The target is the C-terminal domain-containing protein of a bacterial IS116/IS110/IS902 transposase, and the sequence used may cover just one domain. The site was a mostly helical surface, with a hydrophobic patch, several arginines and a short loop leading into a helix.

Target sequence: MGKATAAVLPGIQAHVDWLTQQLTTLDHDLTITIRQSPVWKEQEDLLQSVPGVGPVMSRTVLADLPELGTLTRRQIAALVGVAPFNHDSGTWRGGRTCWGGRAPVRTALYMATLVATRCNPVIRQAYQALCARGKKRKVALVACMRKLLTILNAMLKHRTSWQEHLHSTL

Starting nanobody (VHH): QLQLVESGGGLVQAGGSLRLSCTASGSAILMGWFRQGPGKEREFVAVIAVKNGETYYVDSVKGRFTISRDNAKNTLYLQMNSLKSEDTAVYYCAADRSFDSPDFDYWGKGTRVTVSS

Structure prediction before any mutation:
Amino acid sequence: MGKATAAVLPGIQAHVDWLTQQLTTLDHDLTITIRQSPVWKEQEDLLQSVPGVGPVMSRTVLADLPELGTLTRRQIAALVGVAPFNHDSGTWRGGRTCWGGRAPVRTALYMATLVATRCNPVIRQAYQALCARGKKRKVALVACMRKLLTILNAMLKHRTSWQEHLHSTL
Amino acid sequence: QLQLVESGGGLVQAGGSLRLSCTASGSAILMGWFRQGPGKEREFVAVIAVKNGETYYVDSVKGRFTISRDNAKNTLYLQMNSLKSEDTAVYYCAADRSFDSPDFDYWGKGTRVTVSS
């Protein structure tokens, strides 16, 4: 005999499908509304003033890293997962349980940093200097990801745009 | 080794459009366009990060040029609109296959673009 589970599954799946569609529509509507906000526009413009930071990176961090501009440089680097390995700040073990919004941020930051190593004078110089000192390329890249992230954090905290001569200080 | 072959250069009138192509013999993680005008140093034009499509442009071409990529064909494009005489240059395709170099590893031979008034 067909089990009660088999008879109920199509109805449950239909409800799940409907709820999923409602969430998708809501997410889309919220995104549109937020992007029309003057505050969002200002923050997007600030982030995109950085050579190597485009729409994907800026929109990803504004959507999935609301802490940007509100934490210390150490805290924001730890949250994104680009901090140097040490245990002084203590990597909270449950941090990965909140991780869902962080993987897209790390991926976007990685790609923005790759671009920046080719077109951003500050990041290119830092990357090339680390490589010239014999750092492995991945290590140098992660250090540049951290540098870029901390600059973006400071820019949003202080509402200042990219200033190449101020950011070139190591 | 990765080979890059540019095409699509030519003579075009100011205000006109041209589309450059760069076919790659394999995969890359970062691809871009550079140009060298008469008597000038090679300069950055545009770059695209292959995996997520993030792009960046030098200010002088923003709004006029669009970099894009067809992943199935391993082909990089540069759509150039509203061309100006200062856009006259040899355009070079560049690519990184990995993080093993501090700068772009692979370069094409270039394709010439001449913008007449």

All structures and outcomes here came from computation, and none was measured in an experiment. Numbering is sequential along each chain and follows no antibody scheme. Each trial was built on the best design so far, called the template.

## Trial 1: A49D

Binder Ala49 only grazed target Met111 and Val115. Carrying A49D, the binder was predicted to bind far more weakly than the template, so Ala stayed. The variant could not be placed with confidence. A carboxylate beside two hydrophobic side chains probably had to shed water without gaining a polar partner.

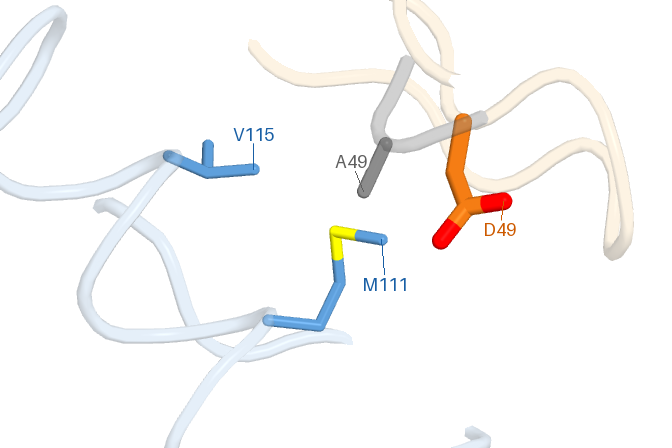
A49D near target Met111 and Val115, with the old side chain gray, the new one orange and target residues blue. In every panel, a dashed line is a polar contact in that particular model; a bond that most other predictions lack is treated as absent in the text.

## Trial 2: F99R

This trial examined F99R, at a binder ring that rested on target Leu114 and Leu141. Predicted binding was diminished, and the substitution was dropped. No reliable pose emerged, but the two leucines would be expected to suit a nonpolar neighbor better than a charged guanidinium group.

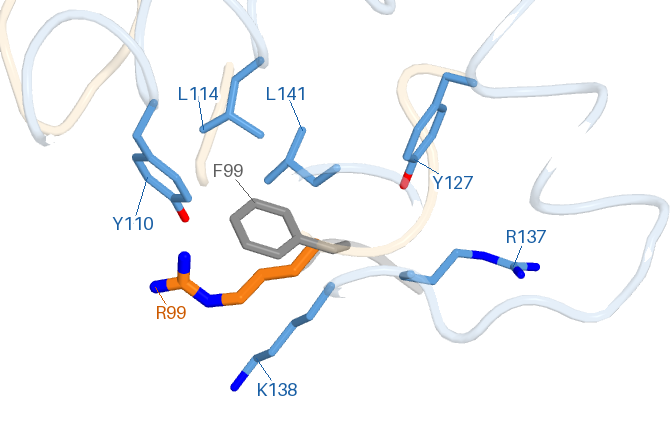
F99R laid onto the earlier design's pose, near target Leu114, Tyr127, Arg137 and Leu141.

## Trial 3: L30G, F99R, F104G

Binder Leu30 and Phe104, both lying against target Arg118, became glycines, while Phe99, on the target's leucine pair, again became Arg. The variant's modelled grip was far looser, and the template stood. There was no dependable structure to inspect. Stripping two large side chains plausibly removed packing and loosened the binder's loops, adding to the cost of F99R.

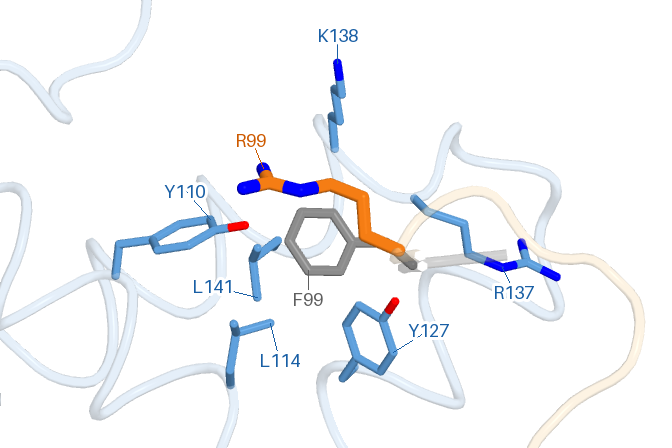
F99R from the triple variant, laid onto the earlier pose beside target Leu114 and Leu141.

## Trial 4: E54S

Binder Glu54 hydrogen-bonded to the backbone of target Gly54, Val56 and Met57. When the E54S variant was compared with the template, its predicted binding was judged about equivalent, and Glu was retained. Ser made only glancing contact with target Val56, Met111 and Val115. The contacts do not explain why losing those bonds cost so little. Perhaps ordering and desolvating the long glutamate had offset much of their benefit.

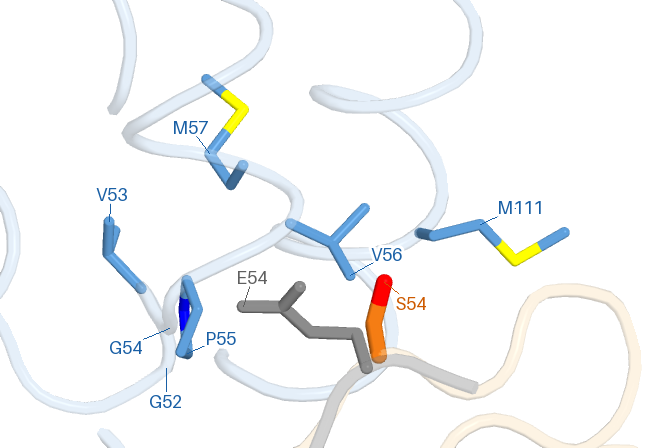
E54S with target Gly54, Val56, Met57 and Met111.

## Trial 5: E54L

The same backbone-binding glutamate of the binder was changed to leucine. Here E54L lowered predicted binding and was discarded, with no trustworthy pose. Since Ser had been tolerated, lost hydrogen bonds alone seem an insufficient explanation. Backbone NH groups at the start of a helix need partners, and a bulky hydrocarbon may have screened the target's from water while offering nothing in return.

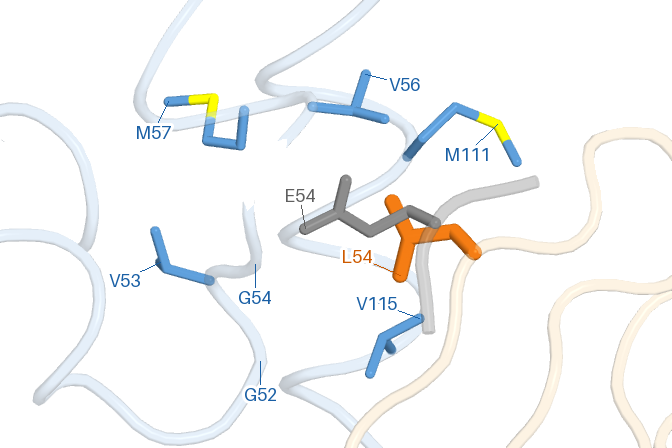
E54L with target Gly54, Val56, Met57 and Val115.

## Trial 6: Y56R, D100S, S101I

Binder Tyr56 lay against target Pro51, Gly52 and Cys119, while binder Asp100 and Ser101 made backbone hydrogen bonds to target Arg137 and Arg118, respectively. With Y56R, D100S and S101I, computed binding was impaired relative to the template, and none was kept. The binding mode was uncertain. Adding positive charge and removing an acid may have suited this arginine-rich site poorly, though no single substitution can be blamed.

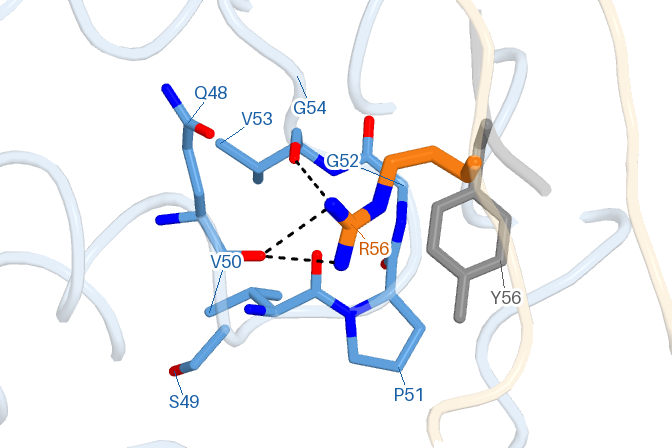
Y56R beside target Val50, Pro51 and Gly52.

## Trial 7: L30A, E54D, P102D

This trial combined L30A, E54D and P102D. Binder Leu30 had touched target Arg118, binder Glu54 had held the start of the target helix, and binder Pro102 had made backbone hydrogen bonds to target Arg118 and Gln128. Predicted binding was greatly diminished, so the template remained. Without a credible pose, lost packing, altered reach and a more flexible binder loop were all possible causes that this trial could not separate.

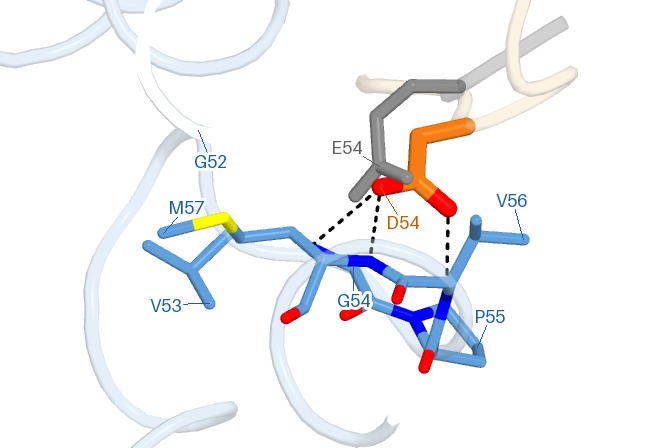
E54D from the triple variant, with target Gly54, Pro55, Val56 and Met57.

## Trial 8: F99M

F99M exchanged the binder's ring on target Leu114 and Leu141 for a flexible thioether. The predicted grip was neither appreciably tighter nor looser, and Phe stayed. Met packed against target Leu114 and Tyr127. Binder Pro102 also gained contact with that tyrosine but lost its backbone hydrogen bond to target Gln128. Apparently a nonpolar side chain could serve here without being aromatic.

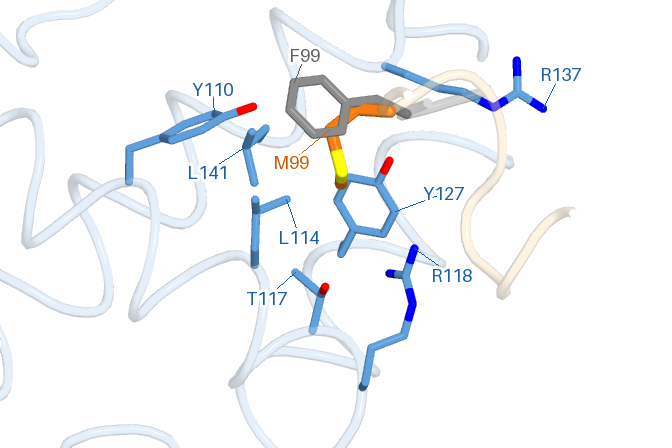
F99M among target Leu114, Tyr127 and Leu141.

## Trial 9: L30F

L30F enlarged the binder side chain that leaned on target Arg118. Set against the template, the variant was judged worse in predicted binding and was not adopted. It gave no convincing pose. Both residues are hydrophobic, so the size or shape of the rigid ring was the likelier problem.

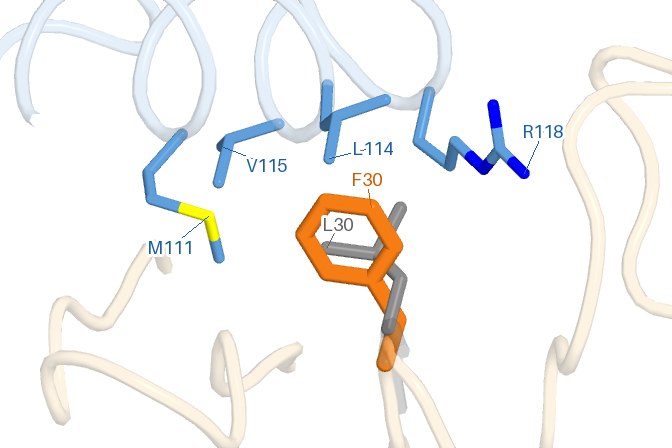
L30F near target Met111, Leu114, Val115 and Arg118.

## Trial 10: L30I, F99P, F104W

Binder Leu30 and Phe104 contacted target Arg118, and binder Phe99 sat on target Leu114 and Leu141. Together, L30I, F99P and F104W raised predicted binding greatly, and this variant became the template.

Binder Ile30 now packed against target Leu114, and binder Pro99 made a backbone hydrogen bond to target Tyr127. Binder Trp104 both lay against target Arg118 and hydrogen-bonded to its backbone. Elsewhere, binder Asp103 gained a hydrogen bond to target Gln128, and binder Tyr56 traded contact with target Cys119 for Val50.

The indole offers an NH that Phe lacks, proline may have preorganized the loop, and branched Ile may have fitted the hydrophobic patch more closely. The gain, however, belonged to the three as a set.

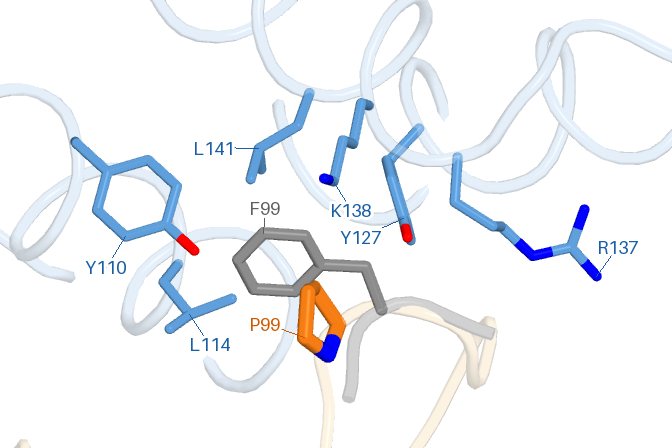
F99P with target Leu114, Tyr127, Arg137 and Leu141.

## Trial 11: E54D

E54D shortened by one methylene the binder acid that bonded to the backbone of target Gly54, Val56 and Met57. Carrying it, the binder was much improved in predicted binding, and it became the new template.

Asp kept those hydrogen bonds and added packing against target Pro55, while binder Ile30 gained contact with target Val115. A carboxylate complements the free NH groups and partial positive charge at a helix's amino end, and the shorter one probably did so with less flexibility to lose. The same substitution had been part of trial 7, so that loss likely reflected its companions or the older template.

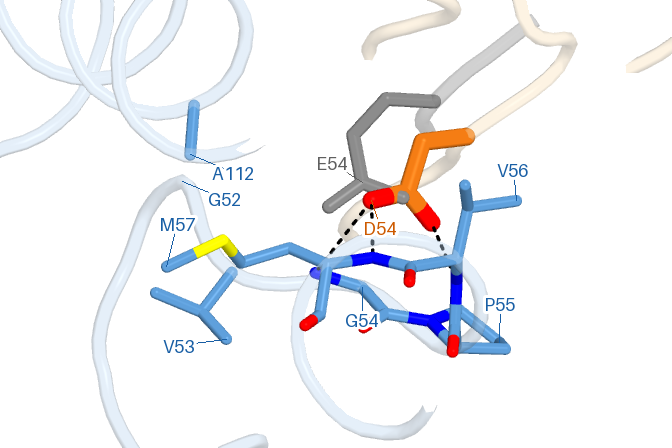
E54D beside target Gly54, Pro55, Val56 and Met57.

## Trial 12: Y56F, S101Q, P102D

Here Y56F, S101Q and P102D were examined. In the template, binder Tyr56 covered target Val50, Pro51 and Gly52, binder Ser101 made a backbone hydrogen bond to target Arg118, and binder Pro102 touched target Arg137. Computed binding was essentially unaffected, and the template was kept.

Phe preserved the loop contacts and Gln the backbone bond, suggesting that neither original hydroxyl was essential. Binder Asp102 formed a salt bridge with target Arg137, whose benefit may have been offset by losing proline's rigidity.

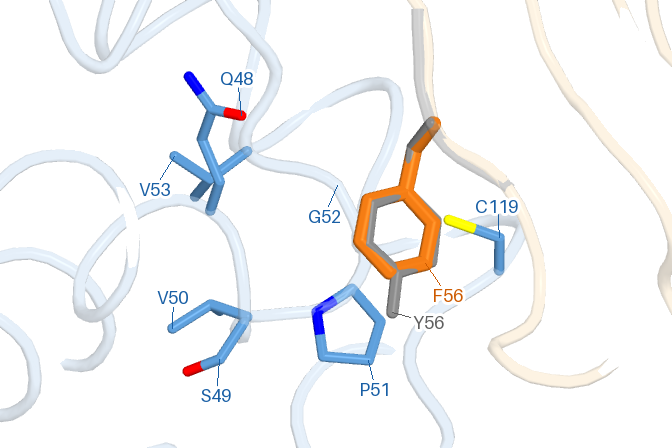
Y56F against target Val50, Pro51 and Gly52.

## Trial 13: D54K, D96N, D103G

D54K, D96N and D103G removed three binder acids. The first had capped the target helix, the second had paired with target Arg118, and the third had engaged target Arg124 and Gln128. The modelled grip was far looser, and the set was rejected. No pose was reliable, but losing salt bridges and placing a cation at the helix's positive end could both have contributed.

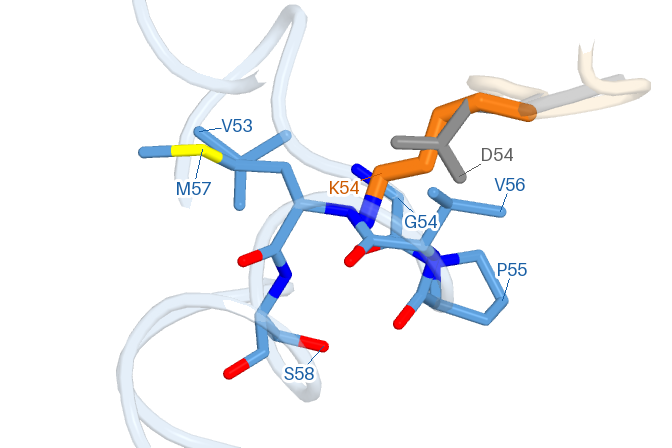
D54K laid onto the earlier design's pose, near target Gly54, Val56 and Met57.

## Trial 14: I30A

I30A trimmed the binder side chain that spanned target Leu114 and Val115. Weighed against the template, its predicted binding was judged far worse, so Ile stayed. The complex could not be modelled confidently. A methyl group was probably too short to reach the patch, and with the earlier Phe result, this pointed to a preference for medium size.

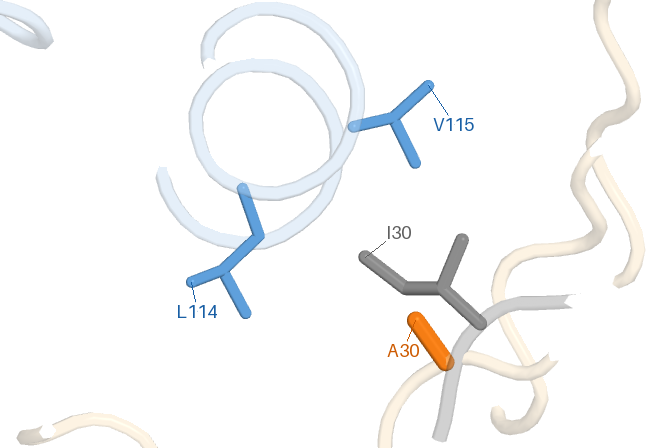
I30A next to target Leu114 and Val115.

## Trial 15: V47I, D54F, Y56I

Binder Val47 touched target Val115, while binder Asp54 and Tyr56 held the target's helix start and the preceding loop. Here V47I, D54F and Y56I sharply lowered predicted binding and were not carried forward. The variant's placement was uncertain. Phe cannot replace the carboxylate's hydrogen bonds, recalling E54L, although either isoleucine may also have disturbed packing.

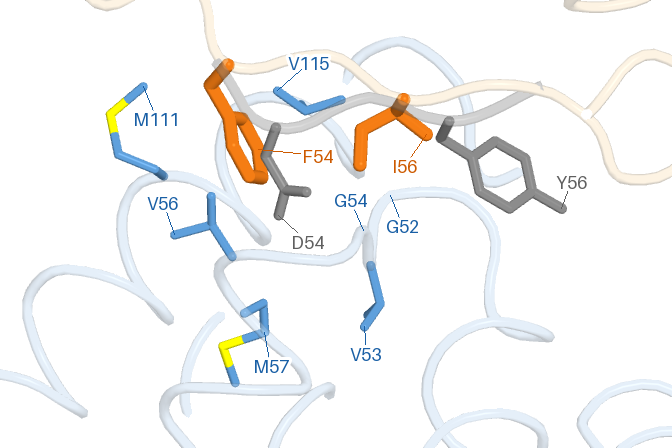
D54F and Y56I with target Gly52, Gly54, Val56 and Met57.

## Trial 16: A49I, S98P, D100Y

Binder Ala49 brushed target Met111 and Val115, binder Ser98 brushed target Arg118, and binder Asp100 made a backbone hydrogen bond to target Arg137. With A49I, S98P and D100Y, predicted binding was severely impaired, and the template held.

Binder Ile49 did pack against target Met111 and Val115. Binder Tyr100 packed against target Tyr110 with a backbone hydrogen bond, and binder Pro98 lightly touched the same residue. However, binder Asp54 lost its bond to target Gly54, binder Pro99 left target Leu114, and binder Asp103 lost its bond to target Gln128. The added bulk or altered loop may have shifted the binder off more valuable contacts.

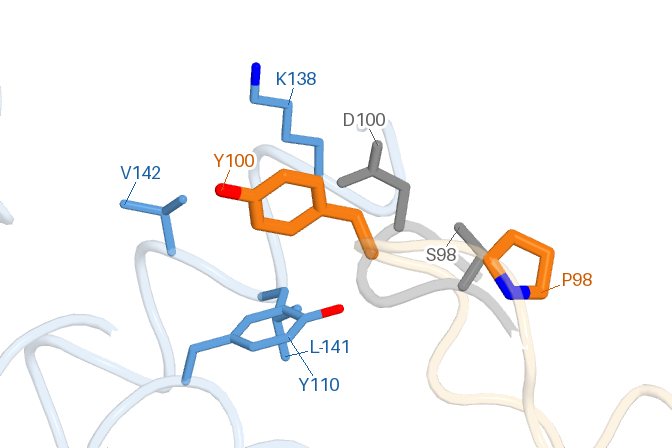
D100Y and S98P near target Tyr110, Lys138 and Leu141, with the old binder laid onto the new pose.

## Trial 17: D103V

This trial examined D103V, at the binder acid that formed a salt bridge with target Arg124 and a hydrogen bond to target Gln128. Predicted binding was about unchanged, and Asp was retained. Val instead packed against target Arg118 and Tyr127. Binder Ile30 gained contact with that arginine, while binder Ser101 lost its backbone bond to it. New packing seemingly compensated for the lost polar contacts.

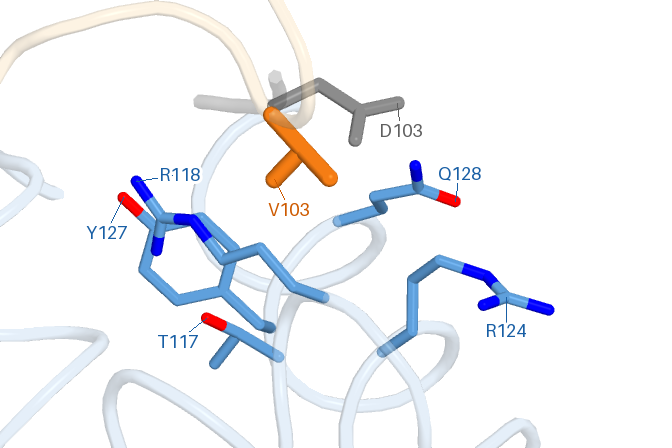
D103V among target Arg118, Arg124, Tyr127 and Gln128.

## Trial 18: S101D

S101D put an acid where binder Ser101 made a backbone hydrogen bond to target Arg118. The variant's computed grip was looser than before, so Ser stayed. That bond survived, binder Ser98 gained another to the same arginine, and binder Asp100 packed against target Arg137, but binder Asp103 lost its bond to target Gln128. These contacts do not clearly explain the decline, though crowding another acid into an acidic loop may have strained it.

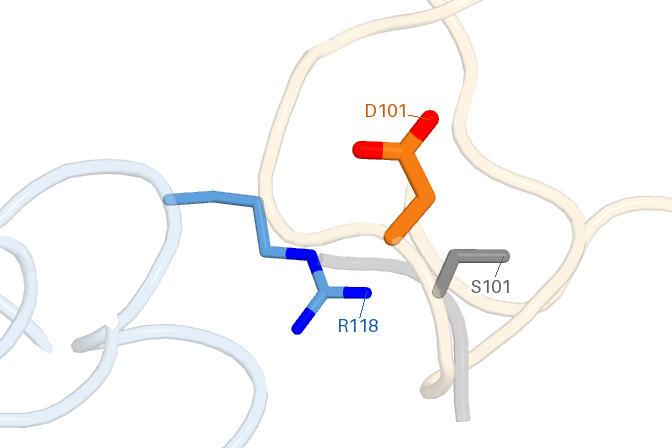
S101D beside target Arg118.

## The resulting design

The best design came from trial 11. It carried L30I, E54D, F99P and F104W, had a confidently modelled interface, and was predicted to bind far better than the starting nanobody.

Final sequence: QLQLVESGGGLVQAGGSLRLSCTASGSAIIMGWFRQGPGKEREFVAVIAVKNGDTYYVDSVKGRFTISRDNAKNTLYLQMNSLKSEDTAVYYCAADRSPDSPDWDYWGKGTRVTVSS

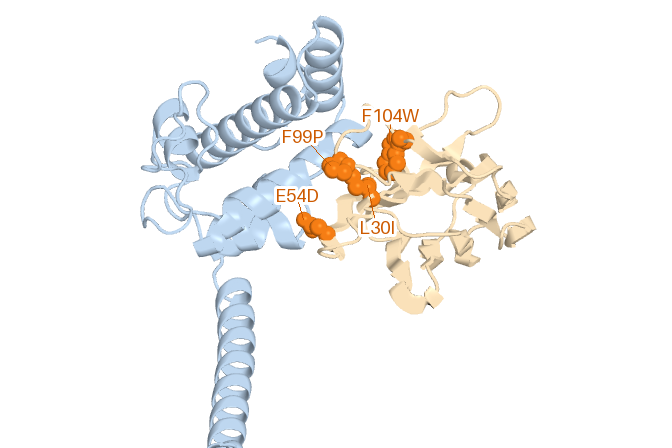
The whole final complex, with the target pale blue, the binder pale orange and side chains that differ from the start as orange spheres.

At the target's helix start, the predictions favored a short acid, binder Asp54, bonding to the backbone of target Gly54, Val56 and Met57. An aromatic ring at binder position 56 covered the preceding loop. For the patch at target Leu114 and Val115, they favored a medium aliphatic residue at binder position 30 and a nonpolar one at 99, best as Ile and Pro in combination with Trp104.

Target Arg118 was held by the binder's Asp96 salt bridge, Ser101 backbone bond and Trp104 indole. Binder position 103 was more permissive, accepting either Asp or Val.

On the binder, the predictions argued against Ala or Phe at 30, Leu at 54, Arg at 99, and Asp at 49 or 101. Even on this arginine-rich surface, extra acid was no general route to tighter predicted binding, and neither were bulky additions that displaced existing contacts.